The target was a phosducin domain-containing protein from Embryophyta (land plants).

Target sequence: MREATRVVRFGSVVPISGSDFVREVSQAPADVWVVVLLYKDGIQECGILLGCLEELARRYPATKFVKIISTDCIPNYPDRNLPTVLVYNNSAVKATYLGLHQFGLRKCTPEAVALALCQSDPVLT

Starting minibinder sequence: ESELRKKFDRSIPSNIKQFRKLIEEFEEFVREADGGGISESEIEEEFQVIVGLLYLNLRSLIPLLKQIIEEERRNR

Predicted structure:
């Protein structure tokens, strides 16, 4: 039986600029799943989701979590679609979640977010 | 073929799948708005989300394509 040595790679939701997207997200190593939060300060739903993602980042440090101010990433990105979550792996978008309701009808919890993120792919490993 | 070419080729169907999902969600949004007083500007904003996300995904492929072209040039 092969014993695996755990490597702690990340552990928090890292703020990046829109100009960092290609380097930090698209060019991440092929074995790394990247969860991207597009947000703005002052939007309550963004704060709720960020709290959940911070907990998941601590729990699953092998997954890379970043946050980007929405209009810094995509010019004129509408506030009504925030928060937006993108999942990238191996230079390809794997999932897109528009709005907090994608993670739960009544209550956004870290568990609900984790369930949604892992629905089709091993995002949290 | 090269690992970079395989990576690029795999990204194409993934992008198409996500774009199709976004268009389906947009269609549902428009259908629900039909009875709810959602303005044309709100519909346009929702469409602009899809355009912005497509732009972001395509922009992310440029460095990979450049690497593939350079690798292919060196292997001639």
């Amino acid at each position: 039986m092969r014993e695996a040595t755990r490597v702690v790679r990340f552990g928090s939701v890292v703020p990046i600029s829109g100009s960092d997207f290609v380097r930090e997200v698209s060019q991440a190593p092929a074995d790394v799943w990247v969860v991207v939060l597009l947000y703005k300060d002052g939007i309550q739903e963004c704060g709720i989701l960020l709290g959940c993602l911070e907990e998941l980042a601590r729990r699953y440090p092998a997954t890379k979590f970043v946050k980007i101010i929405s209009t810094d990433c995509i010019p004129n990105y509408p506030d009504r679609n925030l928060p937006t979550v993108l999942v990238y792996n191996n230079s390809a978008v794997k999932a897109t979640y528009l709005g907090l309701h994608q993670f739960g009808l009544r209550k956004c919890t870290p568990e609900a977010v984790a369930l949604a993120l892992c629905q089709s792919d091993p995002v949290l490993t | 073929e090269s690992e970079l070419r395989k990576k690029f080729d795999r990204s194409i169907p993934s992008n198409i799948k996500q774009f199709r999902k976004l268009i389906e969600e947009f269609e549902e949004f428009v259908r629900e708005a039909d009875g709810g007083g959602i303005s044309e500007s709100e519909i346009e904003e929702e469409f602009q989300v899809i355009v912005g996300l497509l732009y972001l995904n395509l922009r992310s492929l440029i460095p990979l394509l450049k690497q593939i072209i350079e690798e292919e040039r060196r292997n001639r």

All structures and all shifts in binding described here were predicted by computation, and none was checked by experiment.

The first design carried S14A, in the binder's first helix, and predicted binding was about the same as for the starting sequence. S14 had made a hydrogen bond to the backbone of target V93. Alanine has no hydroxyl to make that bond, and it only grazed target A92 and V93. Elsewhere, binder E42 and E45 gained contact with target R80. The serine's bond may have been worth little, or those gains may have offset its loss. The starting sequence remained the incumbent, the best design so far and the one on which the next was built.

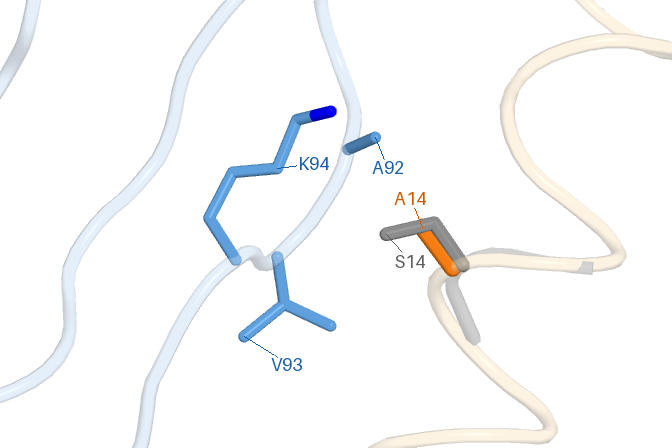
S14A beside target A92, V93 and K94, with the old side chain in gray, the new one in orange and target residues in blue. These views use one predicted model apiece and draw its polar contacts as dashes; some don't hold up in repeat predictions, and the text doesn't count them.

E42D, in the second helix, also had an essentially neutral predicted effect. E42 had no consistent contact with the target in the incumbent, and the shorter aspartate, which kept the negative charge, only brushed target R80. Binder E45 formed a salt bridge with R80 and binder R59 bonded to the backbone of target G18, but neither brought a net benefit. The change was not kept.

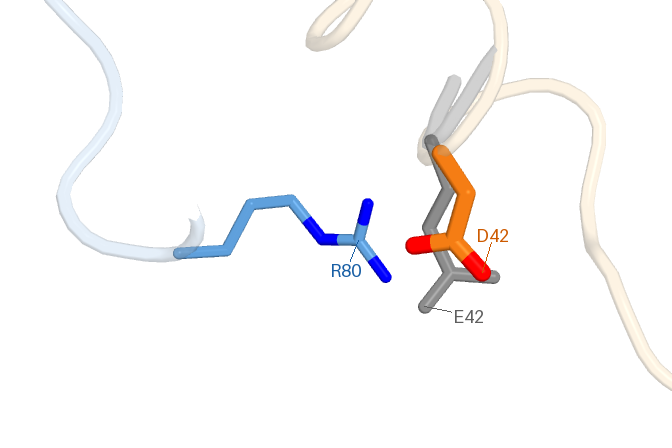
E42D near target R80.

With L22K, predicted binding was weaker. L22, in the first helix, had rested against T96 and L98 on a strand of the target. Lysine still touched T96 and added a hydrogen bond to its backbone, but it no longer covered L98. One turn away, binder Q18 lost its own bond to the T96 backbone and its packing against target A95. The new polar contact seems to have come at the cost of an existing one and of a good nonpolar fit, so leucine stayed.

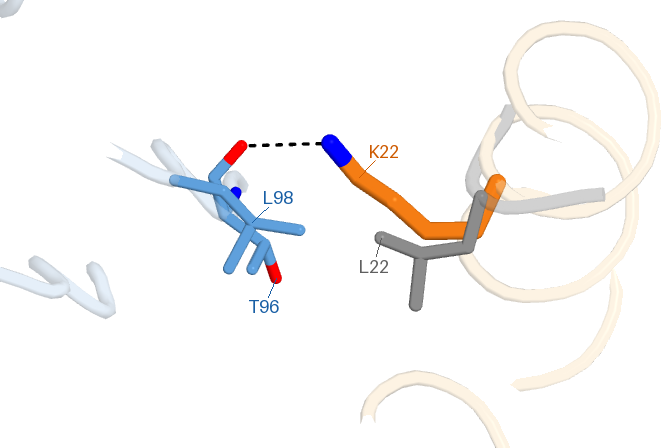
L22K with target T96 and L98.

I23V left predicted binding practically unchanged. Although it sat next to L22 in the first helix, neither isoleucine nor the smaller valine made lasting contact with the target. Binder E45 settled against target R80, to no evident advantage, and the incumbent stood.

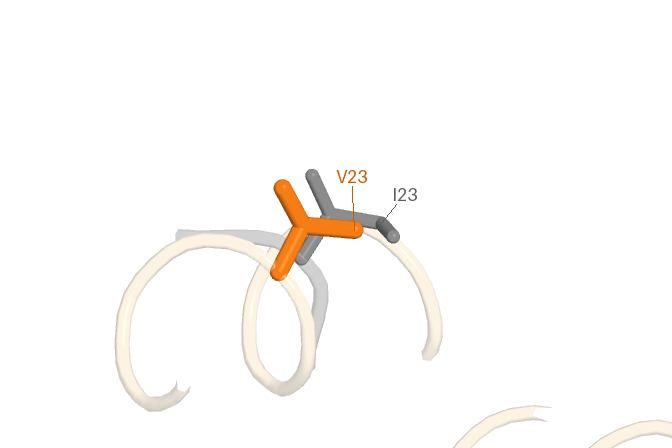
I23V, with no target residue near enough to be drawn.

The predicted effect of L56Q was negative. L56, in the second helix, had nestled against target F21, C73 and I74, a largely hydrophobic patch. Glutamine kept F21 and C73 but lost I74, which binder L53 picked up, while binder V49 lost its contact with target L98. A polar amide is costly to bury without hydrogen-bond partners, which probably made it a poorer match for this patch. The change was dropped.

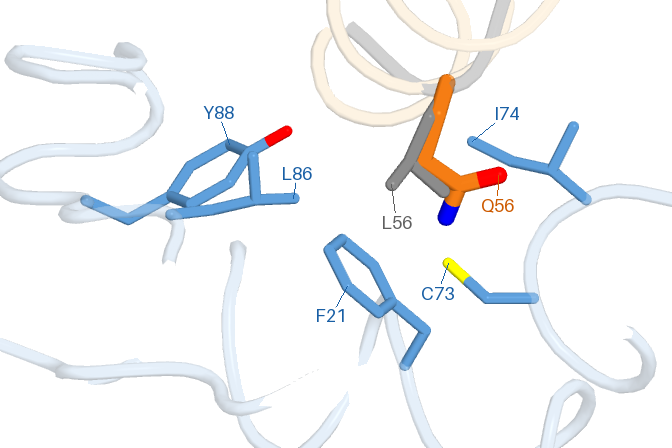
L56Q among target F21, C73, I74, L86 and Y88.

N57F, at the next position along the second helix, made predicted binding stronger. N57 had formed a hydrogen bond with target Y88 and touched V93. Phenylalanine gave up that bond and lay against L86, V93 and T96 on the target's strands. In the first helix, binder K7 and S11 gained contacts with target S91 and A92, respectively, although L22 lost its contact with T96. Covering this mostly nonpolar surface with an aromatic ring appears to have been worth more than the hydrogen bond it replaced. This design became the incumbent, and F57 was carried forward.

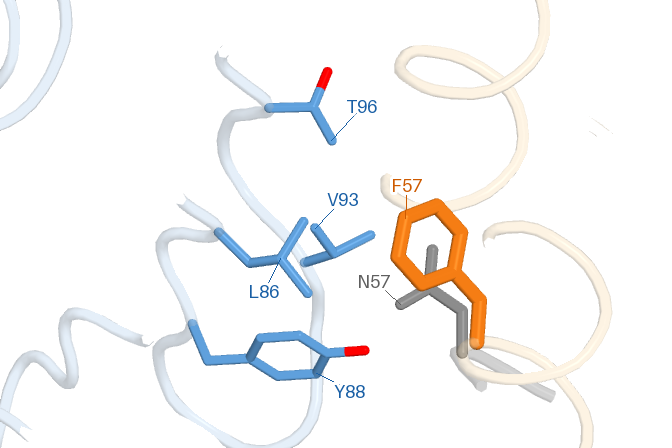
N57F with target L86, Y88, V93 and T96.

Predicted binding hardly moved with R10N. R10, in the first helix, had only skimmed N90 in a target loop, and asparagine made no steady contact at all. Farther away, binder F57 gained contact with target Y88 and binder R59 lost a bond to the backbone of target C73. The arginine seemed to contribute little, but replacing it offered nothing, and it was retained.

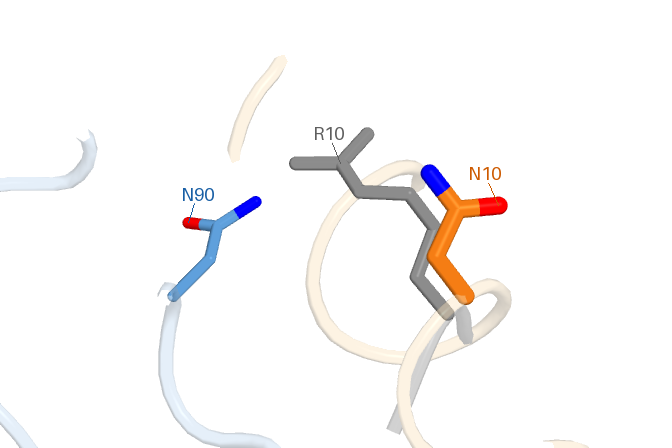
R10N near target N90.

E25N likewise made no appreciable difference to predicted binding. Both the glutamate and the asparagine at this first-helix position lay at the fringe of the interface, just reaching target Q102. Removing the charge altered no other contacts, and the incumbent was unchanged.

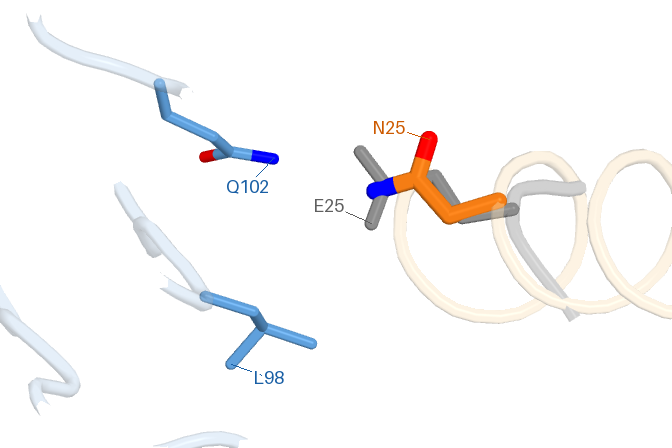
E25N near target L98 and Q102.

For L61F, in the second helix, the predicted effect was negative. Leucine and phenylalanine each made only glancing contact with target S91, so the larger ring found no new surface to cover. Binder F57 gained contact with target Y88, but binder E45 lost its salt bridge to target R80 and binder R59 lost its bond to the backbone of target C73. The ring may have disturbed how the helix sat, though its own contacts did not explain the result. L61 was kept.

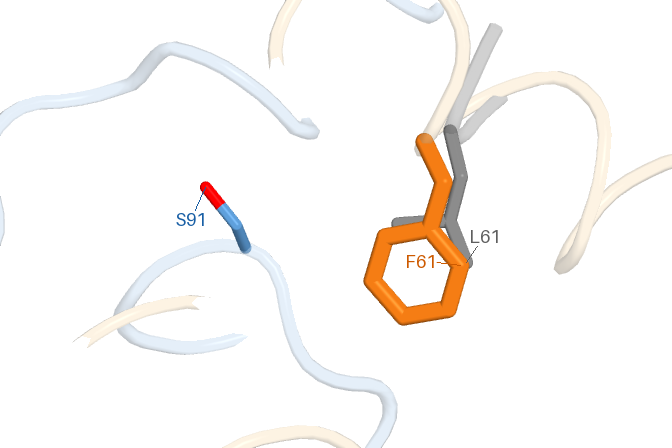
L61F beside target S91.

L56H gave much weaker predicted binding. Histidine stayed against target C73 and I74 and added a hydrogen bond to the C73 backbone, but it lost the contact that leucine had made with F21. Packing also fell away elsewhere, between binder K7 and target S91, E45 and R80, and V49 and L98. A flat, polar ring apparently fitted the hydrophobic patch badly, and the new hydrogen bond did not make up for it. The incumbent kept its leucine.

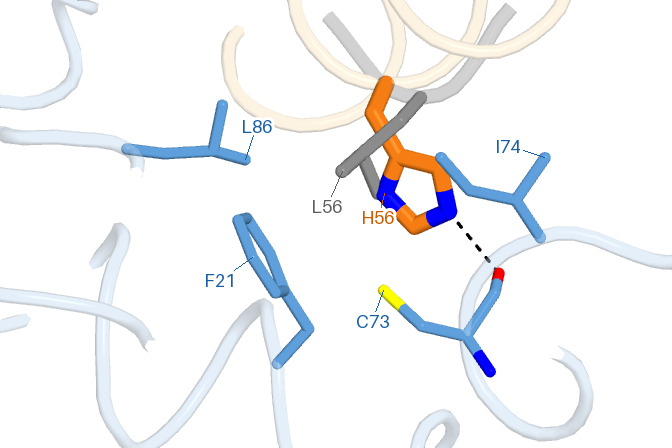
L56H among target F21, C73, I74 and L86.

Predicted binding was weaker with K7D, near the start of the first helix. In the incumbent, the long lysine side chain had leaned on S91 in a target loop, whereas the short aspartate scarcely reached the neighboring N90. The distant salt bridge between binder E45 and target R80 also disappeared. Because the change both shortened the side chain and reversed its charge, either could have been responsible. It was not carried forward.

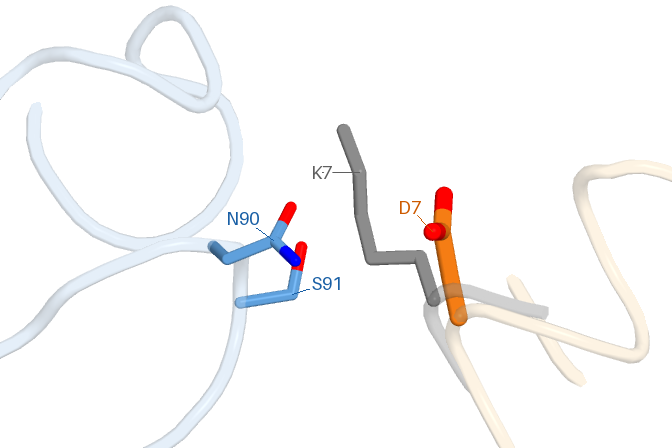
K7D beside target N90 and S91.

L56M had a negative predicted effect. Methionine preserved leucine's contacts with target F21, C73 and I74 and even extended to L86, while binder F57 gained target Y88 and binder R59 lost its bond to the backbone of target C73. Touching more of the target was therefore no guarantee of improvement. Methionine is nonpolar but unbranched and more flexible, so the patch may have favored leucine's compact shape as well as its hydrophobicity. L56 again stayed.

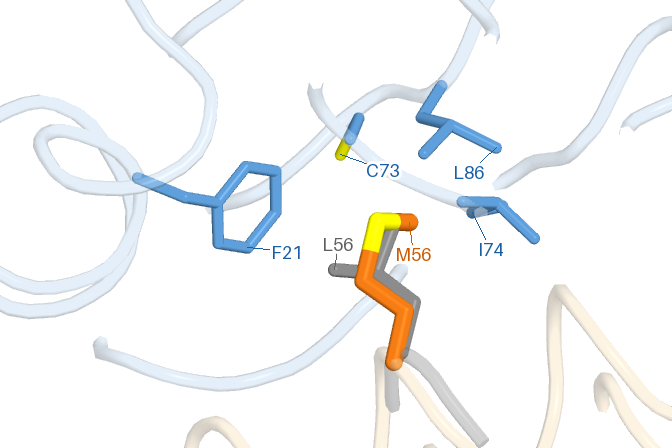
L56M among target F21, C73, I74 and L86.

With E42Q, predicted binding was level with that of the incumbent. E42 by then made marginal contact with target R80, and the uncharged glutamine did the same. Together with the earlier aspartate, this suggested that neither length nor charge mattered much at this second-helix position. The change was set aside.

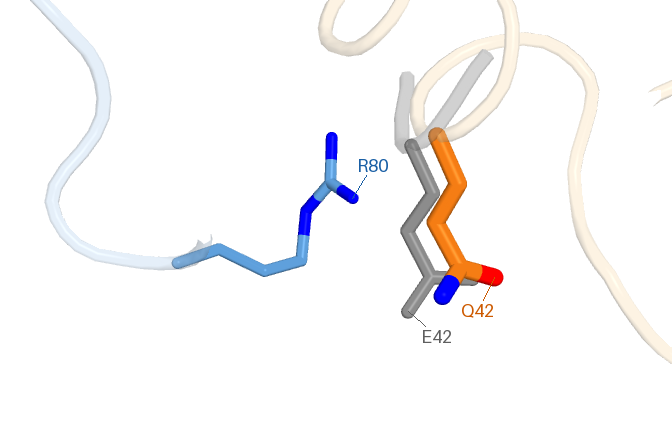
E42Q near target R80.

L56W made predicted binding far weaker. Tryptophan kept target F21 and C73 and reached G18, but it gave up I74, and binder R59 lost its bond to the backbone of target C73. Binder L53 took up contact with I74 without rescuing the design. The indole was probably too bulky to sit where leucine had. Glutamine, histidine, methionine and tryptophan had now all fallen short of leucine, the two rings by the widest margins, and the incumbent was left as it was.

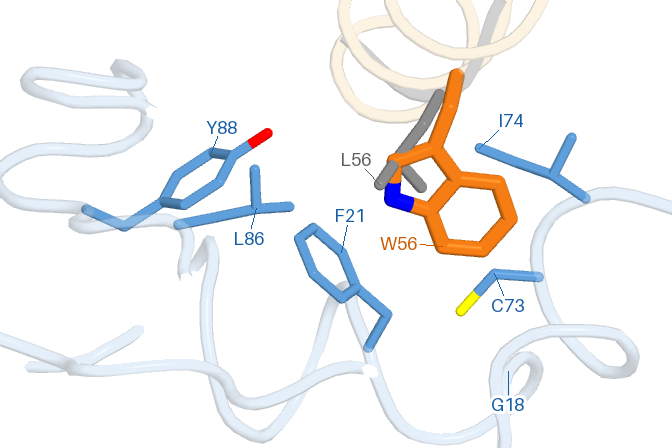
L56W among target G18, F21, C73, I74, L86 and Y88.

The predicted effect of L58Q was positive. Neither leucine nor glutamine at this second-helix position made steady contact with the target, and the differences appeared elsewhere. Binder L53 shifted from target Y77 to V93 and T96, and binder Q18 gained packing against T96, while binder F57 lost target L86 and binder E45 lost its packing against target R80. The change may have let the helices settle differently against the target's strands, but the contacts did not reveal a direct cause. This design, N57F+L58Q, became the incumbent.

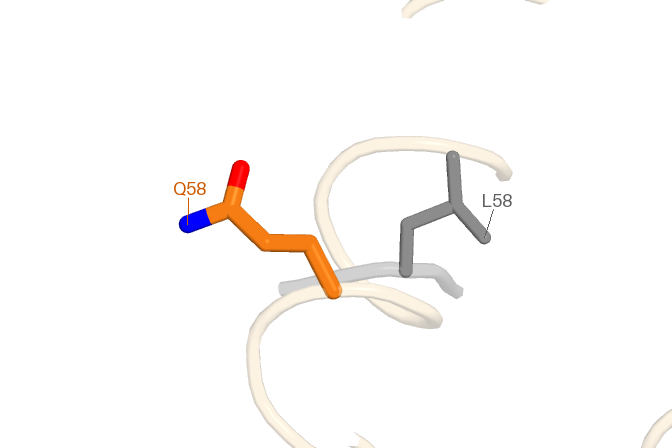
L58Q, with no target residue close enough to be shown.

S60E led to much weaker predicted binding. S60, in the second helix, had made a hydrogen bond to S26 on a target helix. Glutamate kept a bond to S26 and also pressed against it. Binder L53 moved from target V93 back to Y77, binder F57 gained V93, and binder Q18 lost its packing against target T96. Binder S11 traded contact with target A92 for a bond to the S91 backbone. A longer, charged side chain may have crowded a spot suited to serine and displaced the binder. Serine was retained.

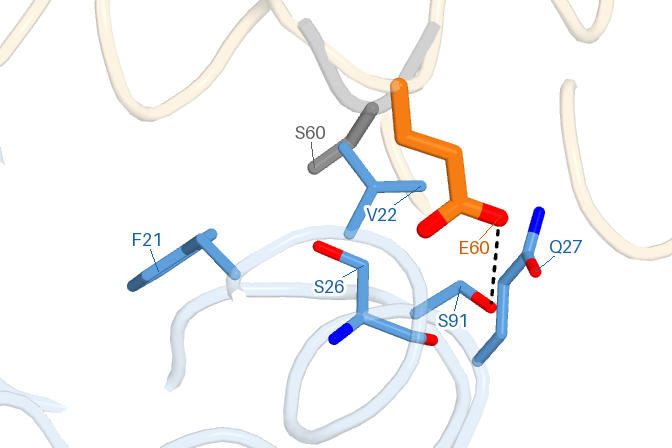
S60E with target F21, V22, S26, Q27 and S91.

Predicted binding was also far weaker with I62G. Neither residue at this second-helix position had lasting contact with the target, yet binder L53 left target V93 and T96 for L86, and binder Q18 lost its packing against T96. Glycine tends to destabilize helices and removes any support a large side chain gives the fold, so the loss plausibly arose within the binder itself. The change was discarded.

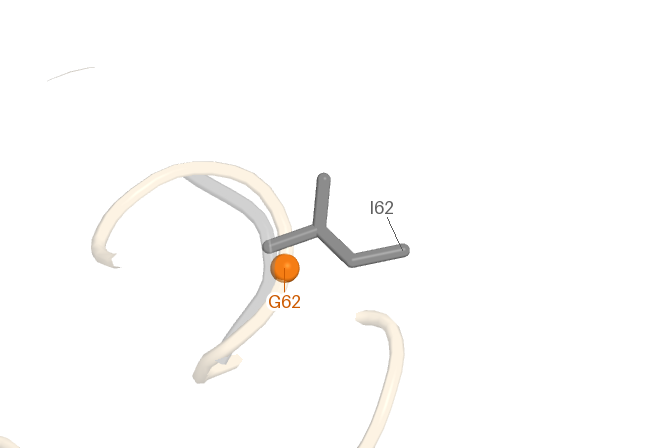
I62G, with no target residue within drawing range.

The best design overall was N57F+L58Q. Its predicted binding was much stronger than that of the starting sequence, and its interface was modelled with confidence.

Final sequence: ESELRKKFDRSIPSNIKQFRKLIEEFEEFVREADGGGISESEIEEEFQVIVGLLYLFQRSLIPLLKQIIEEERRNR

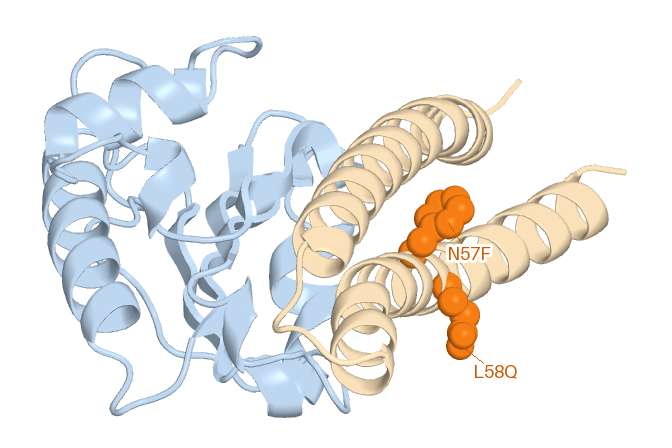
The final complex, with the target in pale blue, the binder in pale orange and the side chains that differ from the start as orange spheres.

Taken together, the predictions favored a binder that covered the target's nonpolar surfaces with well-fitting hydrophobic side chains. Binder position 56 did best with leucine against target F21, C73 and I74, and position 22 preferred leucine to lysine against target L98. Phenylalanine outperformed asparagine at position 57, beside the target's strands, although its own contacts were no longer steady in the final model, where binder L53 covered target V93 and T96. Binder V49, never varied, packed against target Y77, P78, N81 and L98.

Around these contacts, the predictions favored lysine over aspartate at binder position 7, beside target N90 and S91, and a small serine over glutamate at position 60, bonded to target S26. Binder Q18 bonded to the backbone of target K94 and T96, and binder E46 paired with target R80 and N81, though neither was tested by substitution. Binder positions 10, 14, 23, 25 and 42 tolerated the changes tried, and glutamine was preferred to leucine at 58, away from the target. The predictions argued against polar, bulky or more flexible replacements for L56, phenylalanine at 61, and glycine at 62, which was costly even without touching the target.